The target is a thioredoxin family protein from Parabasalia.

Target sequence: MEHPVNLSLFNGTFDELSNVVGGANGLVVTVFGAHWCPPCKRYAEALPSIAIEYPKVTFLQINADESVELVQHYGIFSIPHTKFLKAGQGNQIQELAAITGFDLSQIKTKIQQYGN

Starting nanobody, numbered sequentially along the chain: EVQLQASGGGLVQAGGSLRLSCAASGRTSSIAAMAWFRQAPGKEREFVTAILLSNGETSYTDSVKGRFTISRDNAKNTVYLEMNSLKPEDTAVYYCATARFLVDDITDIEEAYKYWGQGTQVTVSS

Backbone model:
Amino acid sequence: MEHPVNLSLFNGTFDELSNVVGGANGLVVTVFGAHWCPPCKRYAEALPSIAIEYPKVTFLQINADESVELVQHYGIFSIPHTKFLKAGQGNQIQELAAITGFDLSQIKTKIQQYGN
Amino acid sequence: EVQLQASGGGLVQAGGSLRLSCAASGRTSSIAAMAWFRQAPGKEREFVTAILLSNGETSYTDSVKGRFTISRDNAKNTVYLEMNSLKPEDTAVYYCATARFLVDDITDIEEAYKYWGQGTQVTVSS
């Protein structure tokens, strides 16, 4: 299958994330993980297929070891961690839901609930 | 970067008690959990106990439940291990370690612990 255009790595600041979410036309799903983390690796392997299944959703993979500002901003202490985001008023981020762990059924349920 | 200083080991007779301490310094605001692991001669290092710094929840490997207690001093980023009713099979080098992230909220995954102290010897004689 072709590389999904709606899946990318994100290593920017919170302000840059706000711009991505504000420019997105729908749900943005951020996935915090690390290469040494076994369920994070399984999640990363599944993400391209999920992105193909939900082409209107934007998926951002975030390296938790490198993204110190975002990890501290969101208080993330367990990975993998998934946030379901949409644009709010004035380029604000609205957090719709979050999931700790890799639970494919729960992740797809949230995408269906909040996705375009 | 986190530095860990463990202390309190020693020689004790079976049935005795020891108290270990582990002080963390450096970038301690990012610690999710502090844990004790131990390694007996000729054996693999094993999880003993952990405490989550966010809420104080504790976990223990089965062989130490009811005998060992982990606690913390939030003001100094120090954890303690009270070891009671010690047995010869508790003889090991005890290591404290910290994790920045838990994996699936699980405390006994050794790979998650990125920063380790030098260890302190506990020897329990019969």
């Amino acid at each position: 299958m072709e590389h999904p255009v709606n899946l990318s790595l994100f290593n920017g600041t919170f302000d840059e994330l706000s711009n991505v979410v504000g420019g997105a036309n729908g749900l943005v799903v951020t996935v915090f993980g690390a290469h040494w983390c076994p369920p994070c690796k399984r999640y990363a392997e599944a993400l391209p297929s999920i992105a193909i299944e939900y082409p209107k959703v934007t998926f951002l993979q975030i390296n938790a070891d490198e993204s110190v500002e975002l990890v501290q901003h969101y208080g993330i202490f367990s990975i993998p961690h998934t946030k379901f985001l949409k644009a709010g008023q004035g380029n604000q981020i609205q957090e719709l839901a979050a999931i700790t762990g890799f639970d494919l059924s729960q992740i797809k349920t949230k995408i269906q609930q909040y996705g375009n | 970067e986190v530095q860990l200083q463990a202390s309190g080991g020693g020689l004790v007779q079976a049935g005795g008690s020891l108290r270990l301490s582990c002080a963390a310094s450096g970038r301690t605001s990012s610690i999710a959990a502090m844990a004790w692991f131990r390694q007996a001669p000729g054996k693999e290092r094993e999880f003993v106990t952990a405490i989550l710094l966010s809420n104080g929840e504790t976990s223990y490997t089965d062989s130490v439940k009811g005998r060992f207690t982990i606690s913390r001093d939030n003001a100094k980023n120090t954890v303690y291990l009270e070891m009671n009713s010690l047995k010869p099979e508790d003889t090991a080098v005890y290591y404290c370690a910290t994790a920045r992230f838990l994996v699936d909220d699980i405390t006994d995954i050794e790979e998650a612990y990125k920063y380790w102290g030098q260890g302190t010897q506990v020897t329990v004689s019969s």

All structures and changes in binding described here were computed, not measured.

## Variant 1: S30Y

Ser30, in the binder's CDR1, only grazed the target's Phe77. With S30Y, the variant was predicted to bind about as strongly as the parent sequence, here the starting nanobody. The tyrosine reached the target's Gln72, but that contact apparently added little, and it was not kept.

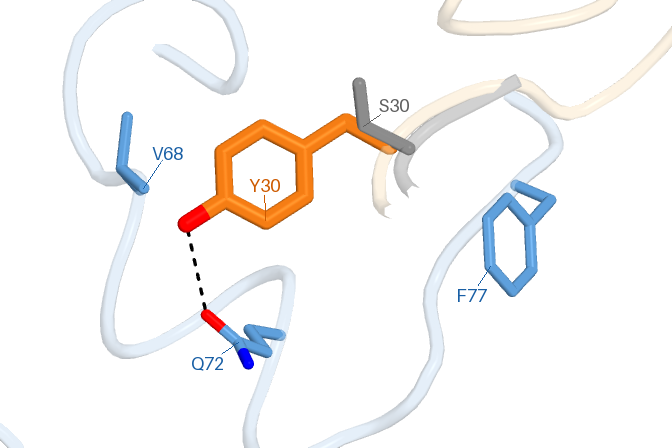
S30Y near the target's Val68, Gln72 and Phe77, with the old side chain gray, the new one orange and target residues blue. Each close-up shows one of several predicted models, with close polar atoms joined by dashes; the text goes by what most predictions agree on, which may be fewer bonds.

## Variant 2: E111D

Glu111, in the binder's CDR3, lay against the target's Trp36. E111D likely made the binder neither tighter nor looser. The shorter aspartate hardly reached the indole ring, suggesting that this contact mattered little. Glutamate stayed.

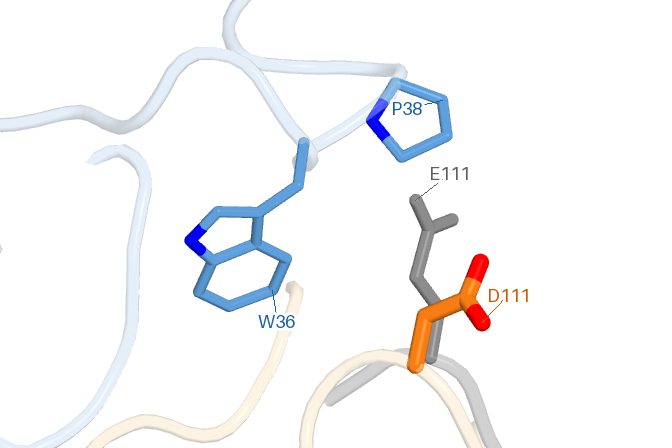
E111D near the target's Trp36 and Pro38.

## Variant 3: S30H

This substitution replaced Ser30, with its marginal contact to the target's Phe77, by histidine. The predicted effect on affinity was beneficial. His30 rested against the target's Val71 and Phe77 and hydrogen-bonded to the Ile76 backbone, while the binder's Arg100 gained a salt bridge to the target's Asp65. A compact ring with well-placed polar atoms probably suited this site better than the longer tyrosine had. S30H joined the parent sequence.

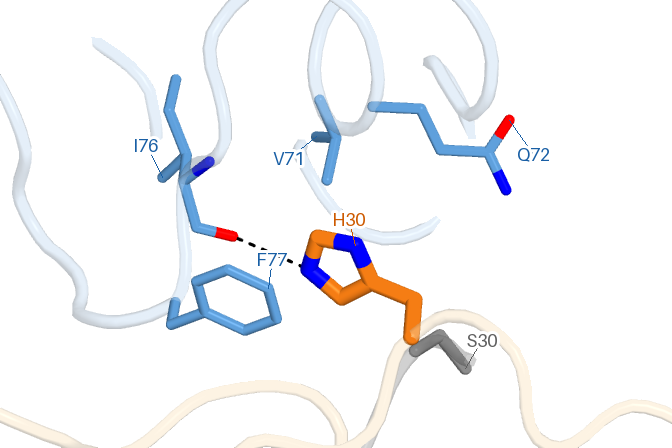
S30H among the target's Val71, Gln72, Ile76 and Phe77.

## Variant 4: D105S

The binder's Asp105 hydrogen-bonded to the target's Ser78 through both backbone and side chain. The D105S variant was expected to bind about as well as the parent sequence. Serine made no lasting target contact, and the backbone hydrogen bond from the binder's Asp104 to the target's Ile79 also disappeared. New contacts, including the binder's Leu102 with Ser78, may have compensated. Aspartate was retained.

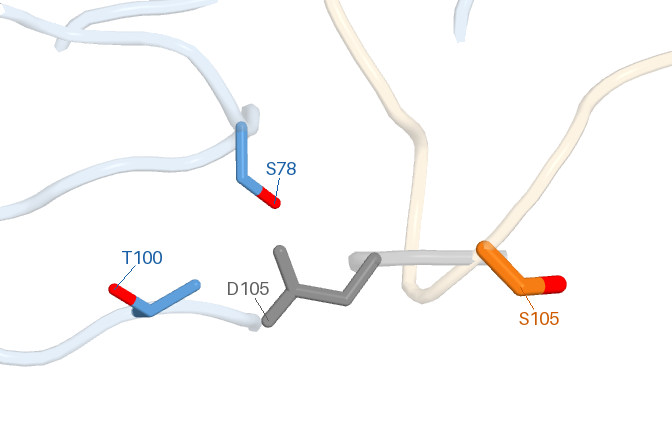
D105S near the target's Ser78 and Thr100.

## Variant 5: F101D

Phe101 in CDR3 sat against a largely hydrophobic target patch formed by Ala64, Val71, Ile76, Phe77 and Ile79. F101D likely made a much looser binder. No reliable bound arrangement emerged, so there were no new contacts to interpret. Burying a carboxylate among nonpolar side chains strips it of water without offering a partner, which plausibly explained the loss. The substitution was dropped.

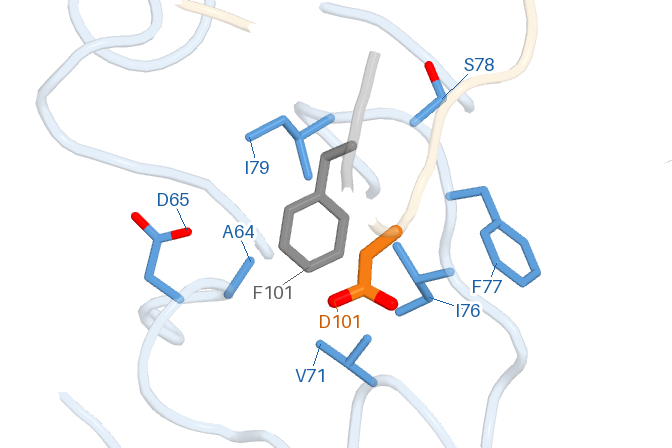
F101D overlaid on the parent's pose, with the target's Ala64, Val71, Ile76, Phe77 and Ile79.

## Variant 6: R100I

The binder's Arg100 formed a salt bridge with the target's Asp65. For R100I, essentially no effect on affinity was predicted. Isoleucine only brushed the target's Val71, Ile76 and Phe77, and the binder's His30 gained contacts while Phe101 lost some. The salt bridge seemed dispensable, perhaps because ion pairs near solvent often yield little net energy. Arginine stayed.

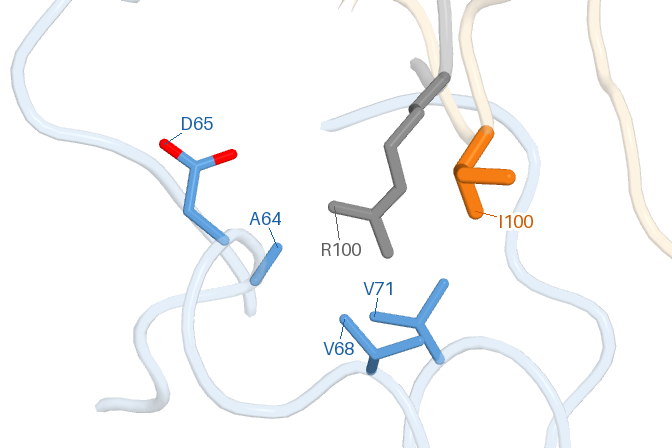
R100I near the target's Asp65, Val68 and Val71.

## Variant 7: V103I

The binder's Val103 nestled against Trp36, Cys37 and Pro39 in the target's Trp-Cys-Pro-Pro-Cys motif. The V103I variant was predicted to bind more weakly than the parent sequence. Isoleucine touched the same residues, but the binder's Asp104 and Asp105 lost their hydrogen bonds to the target's Ile79 and Ser78. The extra carbon may have nudged the loop out of a snug fit. It was not carried forward.

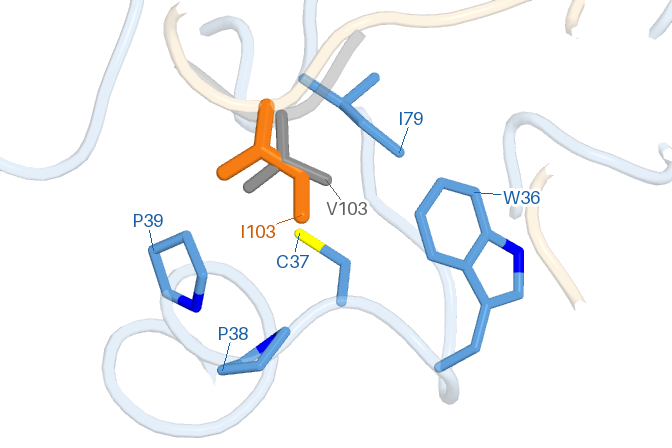
V103I beside the target's Trp36, Cys37, Pro39 and Ile79.

## Variant 8: A32V

Ala32 in CDR1 touched the target's Phe77. A32V likely left binding about where it was. Valine kept that contact, while CDR3 traded the hydrogen bonds of Asp104 and Asp105 for contacts with the target's Trp36, Pro38 and Ser78. There seemed to be room for the added bulk but no reward, so alanine remained.

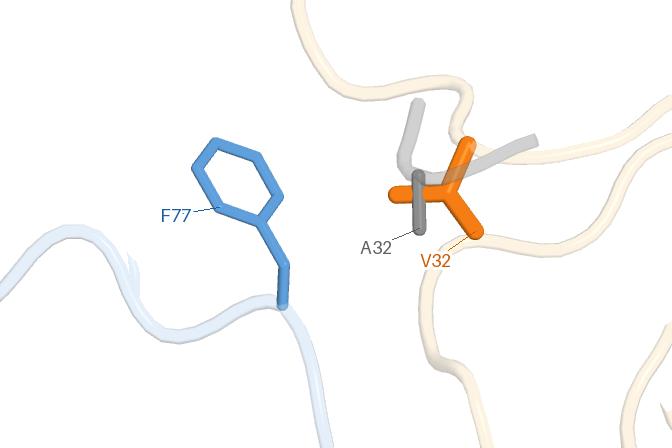
A32V beside the target's Phe77.

## Variant 9: R100Q

Here the binder's Arg100, paired with the target's Asp65, became glutamine. No appreciable effect on affinity was expected. The neutral amide only skimmed the target's Asp65 and Phe77, again suggesting that the charge contributed little. The parent sequence was unchanged.

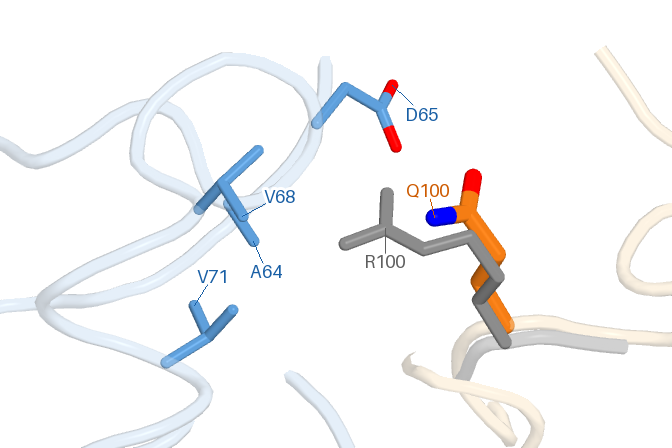
R100Q near the target's Ala64, Asp65 and Val68.

## Variant 10: R100S

R100S removed most of the binder side chain that bridged to the target's Asp65. This variant was computed to bind about as strongly as the parent sequence. Serine had only a faint contact with the target's Phe77, and the binder's His30 picked up the target's Gln72. Length appeared to matter no more than charge at position 100, and arginine was kept.

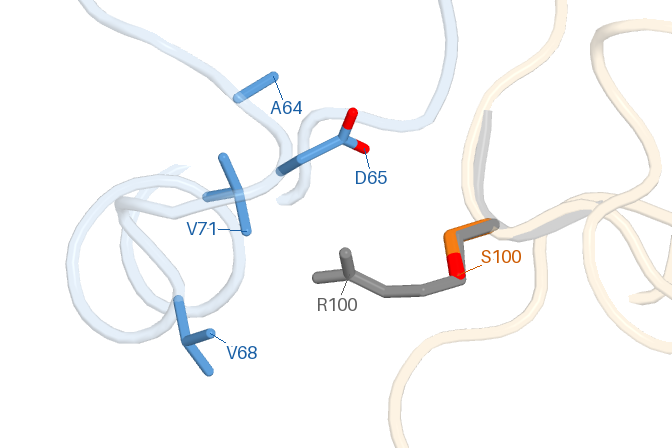
R100S near the target's Asp65, Val68 and Val71.

## Variant 11: D105V

The binder's Asp105, hydrogen-bonded to the target's Ser78, was changed to valine. D105V likely loosened binding relative to the parent sequence. Valine found no stable partner, and the bond between the binder's Asp104 and the target's Ile79 was lost. Serine had shed the same bonds without penalty, so those losses did not explain the result. A branched, nonpolar side chain may have suited the loop's shape or exposure less well. It was discarded.

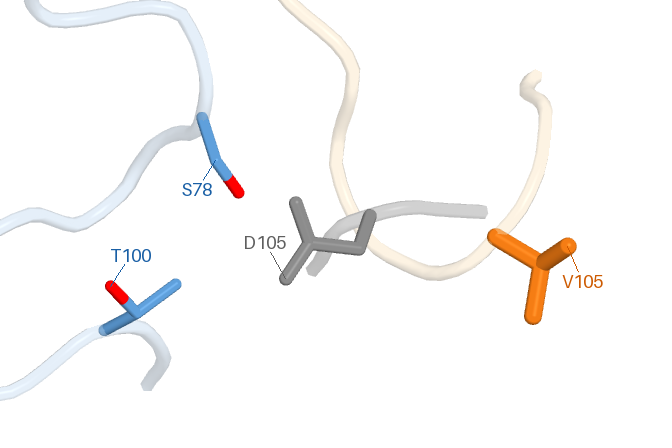
D105V near the target's Ser78 and Thr100.

## Variant 12: F101V

The binder's Phe101, which covered the target's Ala64, Val71, Ile76, Phe77 and Ile79, was shortened to valine. The modelled effect on affinity was beneficial. Val101 kept Phe77 and Ile79 and added the target's Trp36, while the binder's His30 spread onto the target's Gln72, Gly75 and Ile76. This came despite the loss of Arg100's salt bridge and the backbone hydrogen bonds of Asp104 and Asp105. Unlike aspartate, valine kept the site hydrophobic, and its smaller size may have let the loops settle more comfortably. F101V entered the parent sequence.

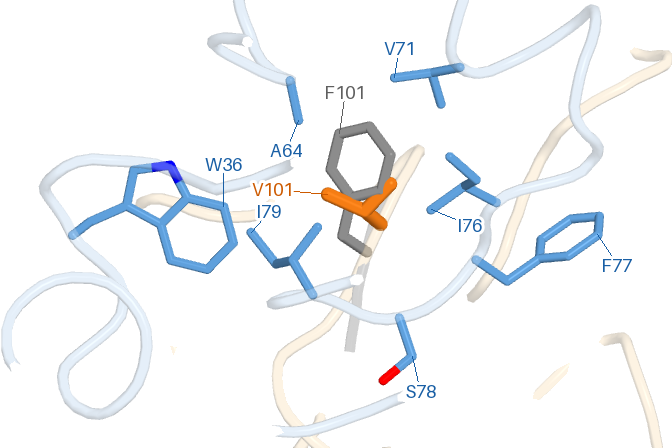
F101V among the target's Trp36, Val71, Ile76, Phe77 and Ile79.

## Variant 13: V103A

The binder's Val103 still contacted the target's Trp36, Cys37 and Pro39. The V103A variant was predicted to bind more strongly than the parent sequence. Alanine touched only Cys37, but the neighboring Asp104 regained its contact with the target's Pro39 and its backbone hydrogen bond to Ile79. Removing bulk probably let the CDR3 backbone lie closer, consistent with the penalty for isoleucine. V103A was carried forward.

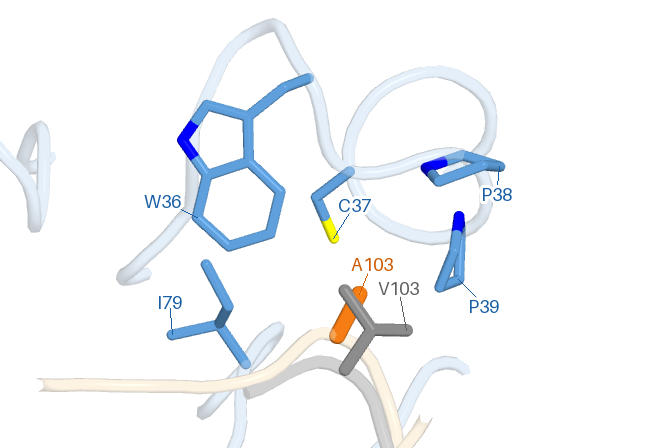
V103A beside the target's Trp36, Cys37, Pro39 and Ile79.

## Variant 14: A103F

The binder's Ala103, touching the target's Cys37, became phenylalanine. A103F likely produced a far looser binder than the parent sequence. The ring contacted the target's Trp36, Cys37, Pro38 and Pro39, yet the binder's Asp104 lost its hold on Pro39 and Ile79. The ring probably propped the loop away from the surface, costing more than its extra contacts returned. Alanine stayed.

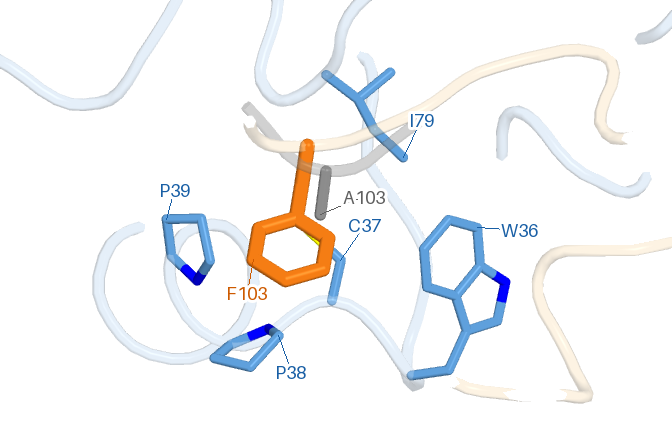
A103F beside the target's Trp36, Cys37, Pro38 and Pro39.

## Variant 15: A112R

Ala112 in CDR3 lay against the target's Trp36. The predicted effect of A112R on affinity was strongly detrimental. Arginine still touched Trp36 and added a hydrogen bond to its backbone, but the binder's Asp104 lost the target's Pro39 and Ile79, and Arg100 lost Val71. Accommodating a long, charged side chain beside the indole may have shifted the whole loop. The substitution was rejected.

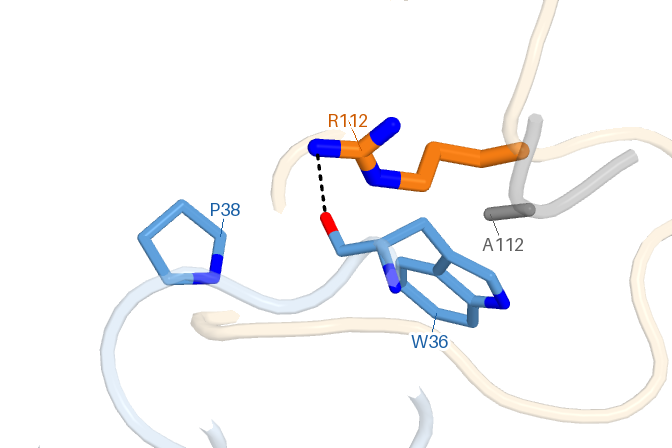
A112R beside the target's Trp36 and Pro38.

## Variant 16: R100S

R100S was tried again in the updated parent sequence, where the binder's Arg100 now leaned on the target's Val68 and Val71. The variant was expected to bind about as strongly as its parent. Serine made only glancing contact with the target's Ile76 and Phe77, so arginine's nonpolar contacts seemed as dispensable as its earlier salt bridge. Arginine remained.

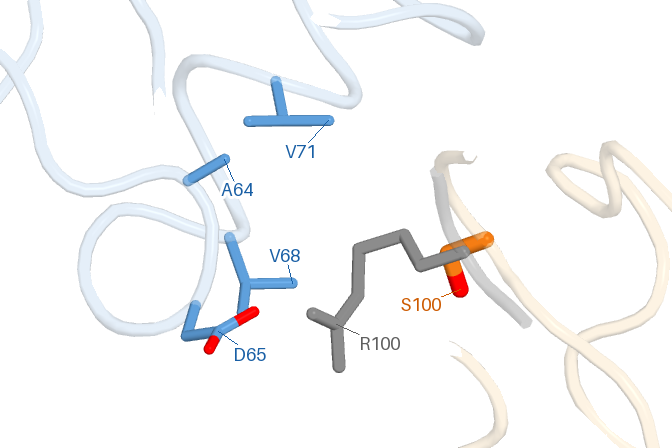
R100S near the target's Asp65, Val68 and Val71.

The best design combined S30H, F101V and V103A. It had a confidently modelled interface and was predicted to bind much more strongly than the starting nanobody.

Final sequence: EVQLQASGGGLVQAGGSLRLSCAASGRTSHIAAMAWFRQAPGKEREFVTAILLSNGETSYTDSVKGRFTISRDNAKNTVYLEMNSLKPEDTAVYYCATARVLADDITDIEEAYKYWGQGTQVTVSS

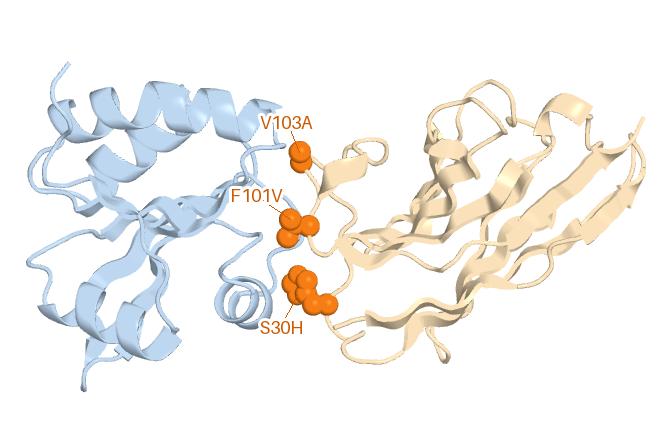
The final complex, with the target pale blue, the binder pale orange and side chains that differ from the start as orange spheres.

The predictions favored a CDR3 lying close along the target's Phe77–Ile79 loop, with backbone hydrogen bonds from the binder's Leu102 to Phe77 and Ile79, and from Asp104 to Ile79. Around that pairing, they favored a compact hydrophobic residue at binder position 101, against the target's Trp36, Phe77 and Ile79, and alanine at 103 and 112, facing Cys37 and Trp36 respectively. In CDR1, histidine at 30 supplied both ring contacts and a hydrogen bond to the target's Ile76 backbone.

Binder position 100 tolerated every replacement tried, and the modest changes at 32 and 111 made little predicted difference. The things to avoid were a negative charge at 101, added bulk at 103, arginine at 112 and valine at 105. Overall, the predictions favored side chains small enough to let the loop sit close over larger ones that merely touched more of the target.